# Mutating a nanobody against a GIY-YIG domain-containing protein

The target, a GIY-YIG domain-containing protein: MVTAEKTAKSWWLYIVECADNSLYTGITNDIERRMAKHNEGTASRYTRARTPVKLVYREPHPDRSSASRRELEVKRLARDEKLALISAGARRAKRKYSPRETDKATP

The starting binder, a 124-residue nanobody (VHH): EVQLVESGGGLVQPGGSLRLSCAASGFTFSYYIMSWVRQAPGKGLEWIGRIYLLGTTNYNPSLESLVTISRDNSKNTLYLQMNSLRAEDTATYYCARDEGGYYYSPDDFDFDVWGQGTTVTVSS

Folding the sequences together gives this model.
Amino acid sequence: MVTAEKTAKSWWLYIVECADNSLYTGITNDIERRMAKHNEGTASRYTRARTPVKLVYREPHPDRSSASRRELEVKRLARDEKLALISAGARRAKRKYSPRETDKATP
Amino acid sequence: EVQLVESGGGLVQPGGSLRLSCAASGFTFSYYIMSWVRQAPGKGLEWIGRIYLLGTTNYNPSLESLVTISRDNSKNTLYLQMNSLRAEDTATYYCARDEGGYYYSPDDFDFDVWGQGTTVTVSS
């Protein structure tokens, strides 16, 4: 029996903006460690040639399988669709720190 | 004007099936994540699931066997197919424009536009 201390509810789909302004999509169970690996040049061949990278989007997933299915979809998005996701994530972060956003959350 | 309008609710027998629709207008539907949420009488909101831009879905695990979310970006329409309905599925069903958030947490559902809801009653 595997112990109940799984990391499944901490999986992430993320997008980084690379130094050449391209967008790279990946998944991880540890955002901070993965960003460090990208900027050290040890995470992927694509981003190694394009450091530094900046995290611009993340979304949570309950397990690796869910994150992987989403990764395949996000990699097929056009750039403007990826930018729409990034914009929505930025609005979500702004709403969580704005005292005026409670009116929009009420049905 | 940004609007979401649900339709397709009504009375259905236990064991039955129903498909709800959500018509979107006033924004570029294909650029947005969408969610379905329901509220049973006297209860809190319960997230059903979300659908991403190209059709990938995530569901509330307690409802996953009962529901299928789909979208038709060419018709600006979101769908919820429900099967094997029971009395406990009686609720008002809402579609919402989903700005992405944490899975399963109501505090992380950043829905900026909501529909008015459509009521489903499951009864003999």
């Amino acid at each position: 029996m595997v112990t109940a201390e799984k990391t499944a509810k901490s999986w992430w789909l993320y997008i980084v903006e690379c130094a050449d302004n391209s967008l790279y999509t990946g998944i991880t169970n540890d955002i901070e460690r993965r960003m460090a690996k990208h900027n050290e040049g040890t995470a992927s061949r694509y981003t190694r040639a394009r450091t530094p990278v900046k995290l611009v989007y993340r979304e949570p997933h309950p397990d690796r399988s869910s994150a992987s299915r989403r990764e395949l979809e996000v990699k097929r998005l056009a750039r403007d669709e990826k930018l729409a996701l990034i914009s929505a994530g930025a609005r979500r972060a702004k709403r969580k720190y704005s005292p005026r956003e409670t009116d929009k959350a009420t049905p | 004007e940004v609007q979401l309008v649900e339709s397709g609710g009504g009375l259905v027998q236990p064991g039955g099936s129903l498909r709800l629709s959500c018509a979107a207008s006033g924004f570029t539907f294909s650029y947005y994540i969408m969610s379905w949420v329901r509220q049973a009488p006297g209860k809190g909101l319960e997230w059903i699931g979300r659908i991403y831009l190209l059709g990938t879905t995530n569901y509330n695990p307690s409802l996953e066997s009962l529901v299928t979310i789909s979208r038709d970006n060419s018709k600006n329409t979101l769908y919820l197919q429900m099967n094997s309905l029971r009395a406990e599925d009686t609720a008002t069903y809402y579609c919402a424009r989903d700005e992405g958030g944490y899975y399963y947490s109501p505090d992380d559902f950043d829905f900026d536009v909501w529909g008015q809801g459509t009521t489903v009653t499951v009864s003999s």

The site on the target is largely helical and rich in charged residues, with helices contributing positions from Ser66 to Ala93. It also takes in strand residues Trp12 and Leu55 to His61, and part of the chain's C-terminal end. Numbering is sequential along each chain and follows no antibody scheme.

All structures here are computed rather than measured, so every effect on binding is a prediction. Each variant makes one mutation in the parent, the best binder so far. The first parent is the starting nanobody, which cannot be placed on the target with confidence.

## 1. Leu54Thr

Q: Binder Leu54 lies in CDR2 and has no reliable contacts in the starting model. What does the smaller, more polar threonine do there?

A: Leu54Thr is a predicted loss, and the parent stays. The variant also lacks a settled position, so contacts cannot explain the result.

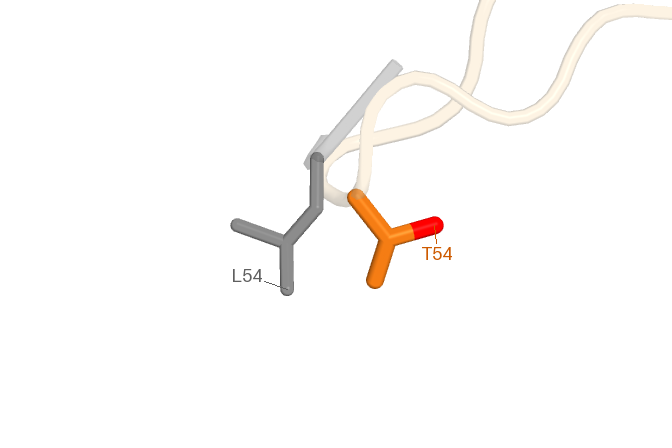
Leu54Thr, with the old side chain gray and the new one orange; target residues, blue in these close-ups, are too distant to be drawn here. Dashes in these pictures mark polar contacts in a single prediction; the text follows the consensus of the predictions, so the two can differ.

## 2. Tyr103Gly

Q: Binder Tyr103, in CDR3, likewise has no dependable contacts. What happens when Tyr103Gly removes its side chain?

A: The predicted gain is large, and this variant becomes the parent. The nanobody now adopts a defined pose, although Gly103 makes no consistent target contact. The ring may have obstructed docking, or glycine may allow a loop shape that tyrosine resists.

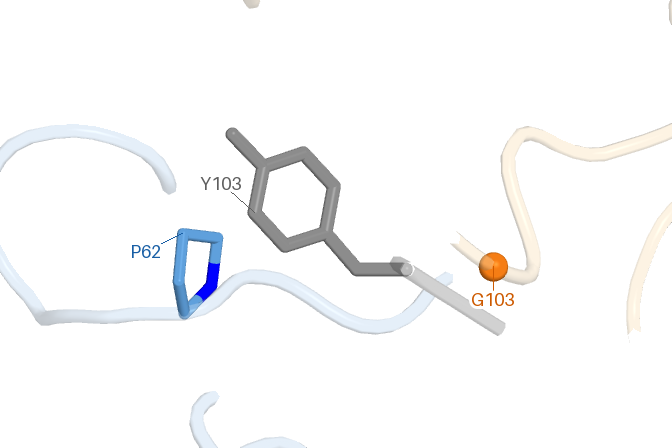
Tyr103Gly, shown with target Pro62.

## 3. Asp110Thr

Q: In CDR3, binder Asp110 rests against target Arg92 and forms a salt bridge with target Arg95. How does neutral threonine fare?

A: Asp110Thr is predicted to weaken binding greatly and is dropped. The variant has no reliable pose, probably because it lacks the negative charge that pairs with these arginines.

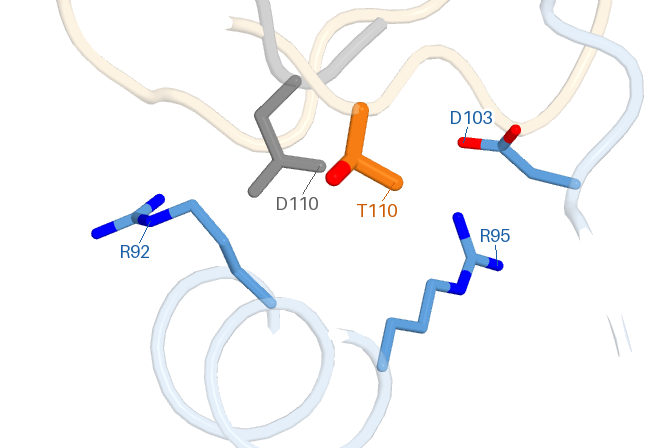
Asp110Thr, with target Arg92, Arg95 and Asp103.

## 4. Leu53Phe

Q: Binder Leu53, in CDR2, lies against target Leu77 and Leu85 while its backbone hydrogen-bonds to target Glu73. What comes of a larger, aromatic side chain?

A: Leu53Phe brings a large predicted loss, so leucine stays. Docking becomes uncertain, suggesting that a rigid ring fits this hydrophobic patch less well than leucine does.

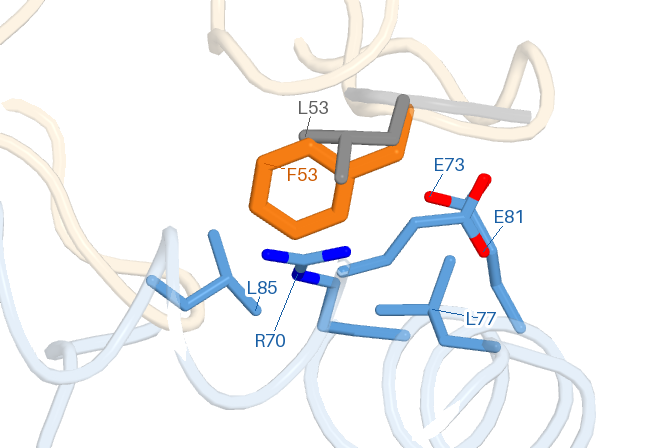
Leu53Phe, with target residues including Glu73, Leu77 and Leu85.

## 5. Leu54Val

Q: In the current parent, Leu54 touches target Glu73, Arg76 and Leu77, and its backbone hydrogen-bonds to that glutamate. What does Leu54Val do?

A: Binding is predicted to weaken sharply, and the parent is kept. No convincing pose emerges. Valine, like the threonine tried earlier, is shorter and branches next to the backbone, so it may fall short of the surface that leucine covers.

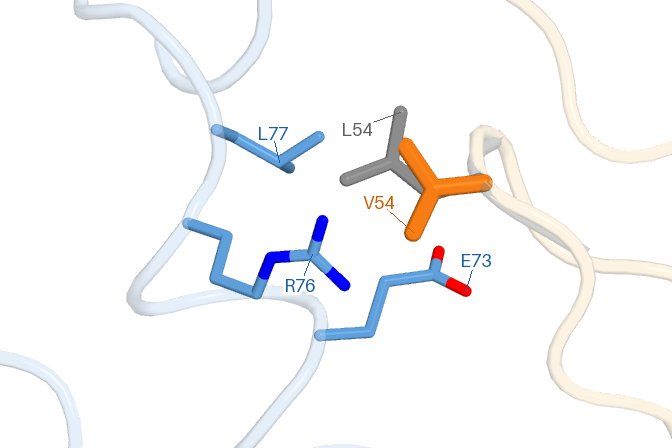
Leu54Val beside target Glu73, Arg76 and Leu77.

## 6. Gly100Pro

Q: Binder Gly100, in CDR3, only grazes target Tyr57 and Arg92. What follows when Gly100Pro exchanges the most flexible residue for the most constrained?

A: A large predicted gain follows, and the new parent carries both Tyr103Gly and Gly100Pro. Pro100 only brushes target Tyr57 through Pro60 and Arg92, but the nanobody shifts. Binder Tyr102 gains hydrogen bonds to the backbone of target Val56 and Tyr57, and binder Thr56 settles against target Glu73. In exchange, binder Glu99, Tyr102 and Tyr104 lose their packing against target Ala88, Arg92 and Pro62, respectively. Proline probably helps by holding the loop in a shape that presents Tyr102 to the target strand.

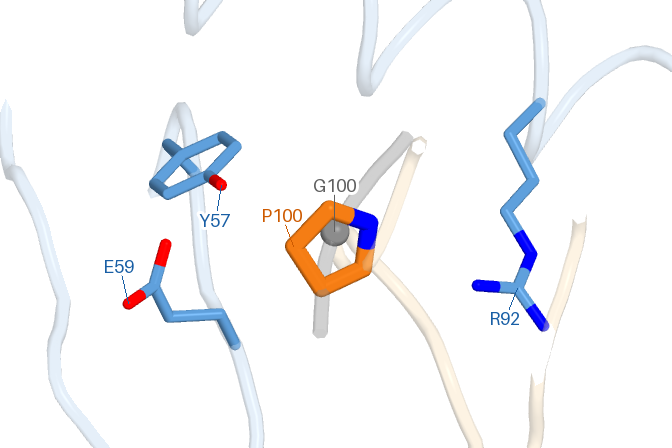
Gly100Pro, with target Tyr57, Glu59 and Arg92.

## 7. Tyr31Arg

Q: In CDR1, binder Tyr31 hydrogen-bonds to target Asp80 and lies across target Asp80, Glu81 and Ala84. How does a positively charged arginine fare at this acidic patch?

A: Tyr31Arg is a large predicted loss and is set aside. Arg31 forms salt bridges with target Asp80 and Glu81 but keeps close packing only with the latter. The pose moves, and binder Leu53 loses its contact with target Glu81. Charge pairing apparently cannot make up for the fit of the ring.

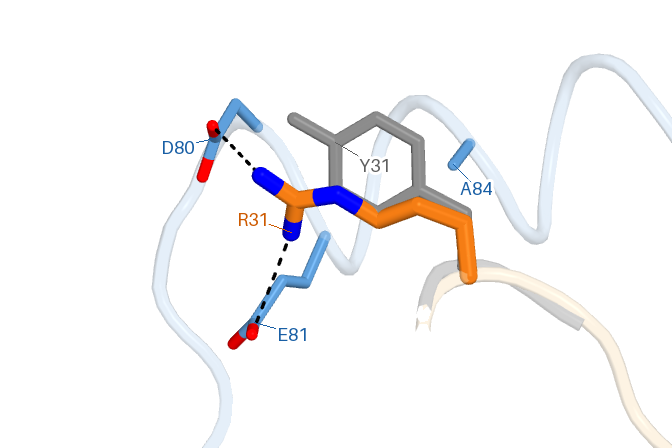
Tyr31Arg beside target Asp80, Glu81 and Ala84.

## 8. Leu54Asn

Q: Binder Leu54 still meets target Glu73, Arg76 and Leu77, with its backbone bonded to the glutamate. What about asparagine, which is similar in shape but polar?

A: Leu54Asn is predicted to weaken binding severely, so the parent stands. The model cannot place the variant reliably. Taken with threonine and valine, this suggests that the position needs both leucine's reach and its nonpolar surface.

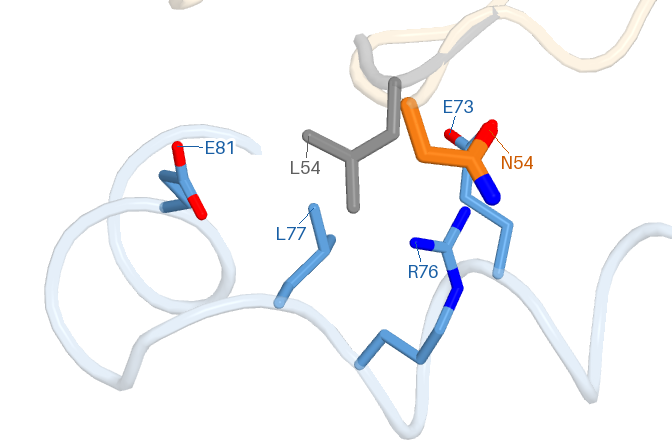
Leu54Asn, with target Glu73, Arg76, Leu77 and Glu81.

## 9. Tyr52Trp

Q: Binder Tyr52, in CDR2, leans on target Arg70. What is the effect of enlarging its ring with Tyr52Trp?

A: The result is a large predicted loss, and tyrosine is retained. The pose becomes uncertain. Tryptophan often stacks well on arginine, so the trouble may be its bulk or the missing hydroxyl.

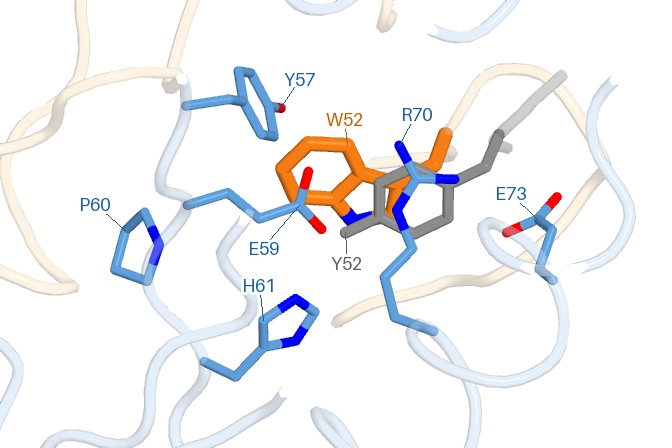
Tyr52Trp, with target residues including His61, Arg70 and Glu73.

## 10. Gly101Ser

Q: Binder Gly101, in CDR3, lightly touches target Tyr57, Arg58, Glu59 and Arg92. What happens when Gly101Ser adds a small side chain?

A: Predicted binding weakens greatly, and glycine stays. Ser101 skims target Arg58 and Arg92 in an altered pose. Binder Tyr52 gains contact with target His61, and binder Leu53 trades target Glu81 for Leu85. Binder Tyr102, however, loses its hydrogen bonds to the backbone of target Val56 and Tyr57. Even serine seems enough to disturb the arrangement that came with Pro100.

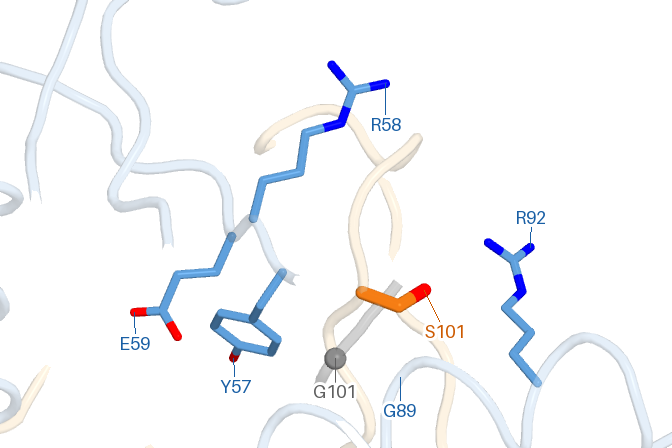
Gly101Ser, with target Tyr57, Arg58, Glu59, Gly89 and Arg92.

## 11. Leu53Pro

Q: Binder Leu53 now sits against target Leu77 and Glu81, keeping its backbone hydrogen bond to target Glu73. What does proline do in this part of CDR2?

A: Leu53Pro gives a large predicted loss and is discarded. There is no dependable pose. Proline has no backbone NH to donate to a glutamate, which is a likely cause, and it may also distort the loop.

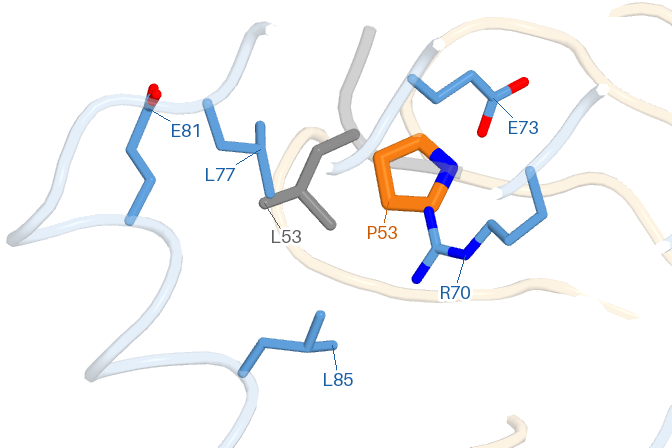
Leu53Pro, with target residues including Glu73, Leu77 and Glu81.

## 12. Phe109Gln

Q: Binder Phe109, in CDR3, makes only glancing contact with target Thr102. How does the polar mutation Phe109Gln turn out?

A: It is predicted to weaken binding greatly, leaving the parent unchanged. The variant no longer docks with confidence. So faint a target contact does not explain this; the ring may instead support the loop's own fold.

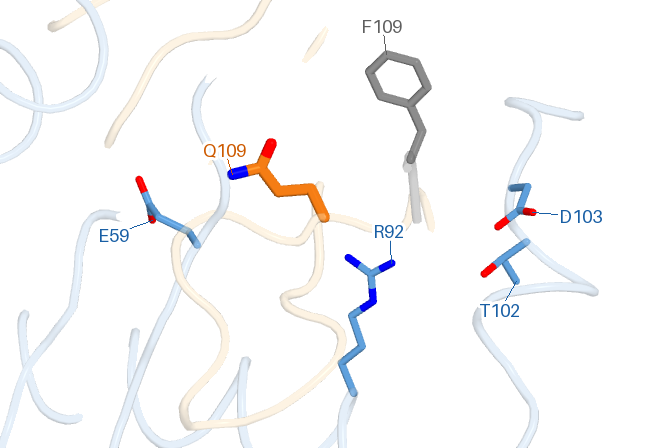
Phe109Gln, with target Glu59, Arg92, Thr102 and Asp103.

## 13. Tyr104Gly

Q: Binder Tyr104, next to the glycine introduced in CDR3, just reaches target Trp12. What happens when Tyr104Gly removes this ring too?

A: The predicted loss is large, and Tyr104 remains. The variant has no settled pose, which the light target contact does little to explain. Consecutive glycines might leave the loop too flexible, or the ring might brace it.

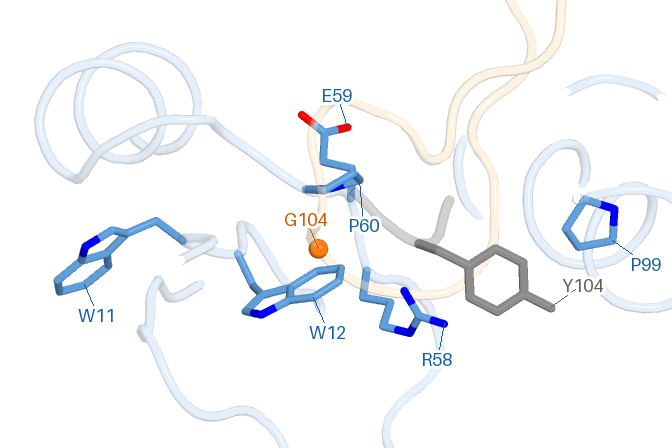
Tyr104Gly, with target residues including Trp12, Arg58 and Pro60.

## 14. Tyr32Asn

Q: In CDR1, binder Tyr32 brushes target Arg91. What does the smaller asparagine do?

A: Tyr32Asn is a predicted loss, clear though not large, and is not kept. Asn32 has no consistent target contact. Binder Glu99 gains packing against target Ala88 and Arg92, while binder Pro106 loses it against target Pro60. The tyrosine may therefore help position CDR3.

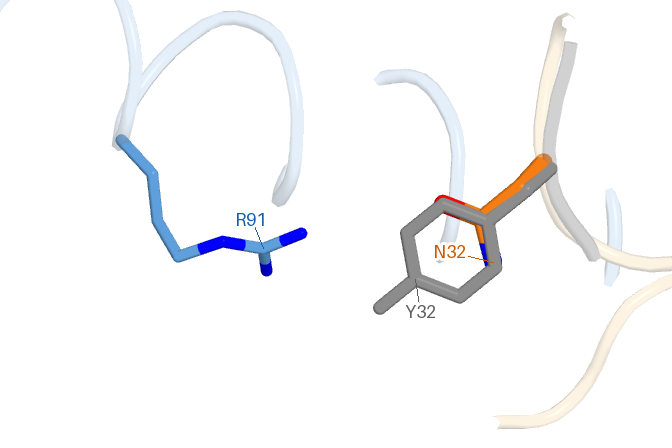
Tyr32Asn, shown with target Arg91.

## 15. Tyr52Asp

Q: The ring of binder Tyr52 rests on target Arg70. What if Tyr52Asp offers that arginine a negative charge?

A: A large predicted loss results, and the parent is retained. The variant cannot be placed reliably. Since tryptophan also fares poorly, the position seems to prefer a ring of tyrosine's size. Nearby target Glu59 and Glu73 could also repel aspartate.

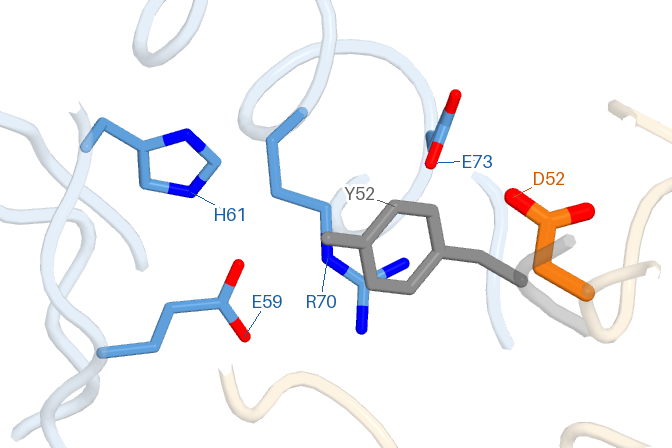
Tyr52Asp, with target Glu59, His61, Arg70 and Glu73.

## 16. Asp110Thr

Q: With Pro100 in the parent, binder Asp110 lies against target Arg92 and forms salt bridges with target Arg92 and Arg95. How does Asp110Thr fare in this setting?

A: It is again predicted to weaken binding greatly and is dropped. This time a pose survives, though shifted, with Thr110 touching and hydrogen-bonding to target Arg92. The salt bridges are gone, as is binder Thr56's packing against target Glu73. Hydrogen bonds also disappear between binder Glu99's backbone and target Arg92, and between binder Tyr102 and target Val56. In either parent, the charge appears to matter.

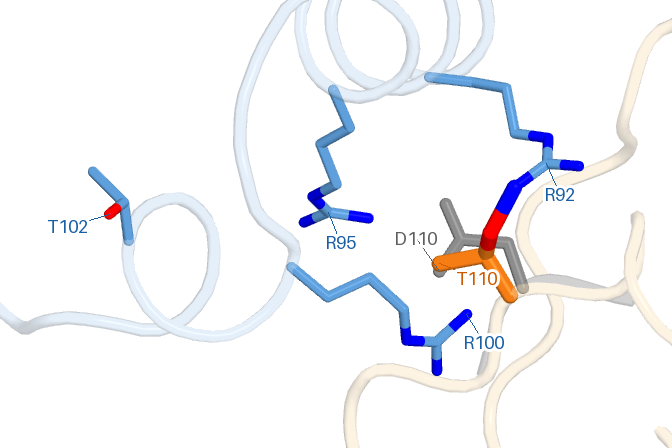
Asp110Thr, with target Arg92, Arg95, Arg100 and Thr102.

## The resulting design

The best design is variant 6, which carries Gly100Pro and Tyr103Gly. It shows a large predicted gain over the start and has a confidently modeled interface.

Its sequence: EVQLVESGGGLVQPGGSLRLSCAASGFTFSYYIMSWVRQAPGKGLEWIGRIYLLGTTNYNPSLESLVTISRDNSKNTLYLQMNSLRAEDTATYYCARDEPGYGYSPDDFDFDVWGQGTTVTVSS

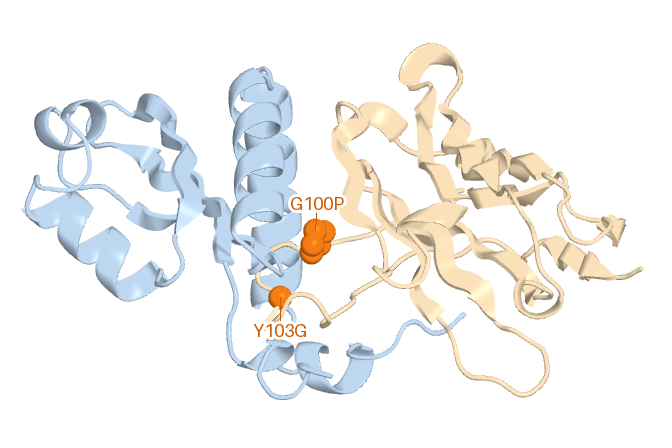
The whole final complex, with the target pale blue, the binder pale orange and the side chains that differ from the start as orange spheres.

## What this target wants from a binder

Against the target's helices, the predictions favor closely fitted side chains backed by hydrogen bonds. The binder's backbone from Leu53 to Thr56 bonds to target Glu73, while binder Leu53 and Leu54 cover target Leu77. Binder Thr57 and Asn58 add hydrogen bonds to target Arg69, and binder Ile33 meets target Leu85. Tyrosine is favored at binder position 31, over target Asp80, Glu81 and Ala84, and at position 52, against target Arg70.

Along the target strand, the predictions favor a CDR3 with Pro100, Gly101 and Gly103, probably for the shape they give it. In that loop, Tyr102 hydrogen-bonds to the target backbone from Val56 to Arg58, Gly103's backbone bonds to target Arg58, and Pro106 lies over target Pro60 to Pro62. Acidic side chains suit the nearby arginines: binder Glu99 pairs with target Arg91 and Arg95, binder Asp108 with target Arg92, and binder Asp110 with target Arg92 and Arg95.

In the binder, the predictions argue against neutralizing Asp110, changing the shape or polarity of the CDR2 leucines, enlarging Tyr52 or Gly101, and trading Tyr31 or Tyr52 for a seemingly complementary charge. They also favor keeping the rings of Tyr32, Tyr104 and Phe109, even though these hardly reach the target.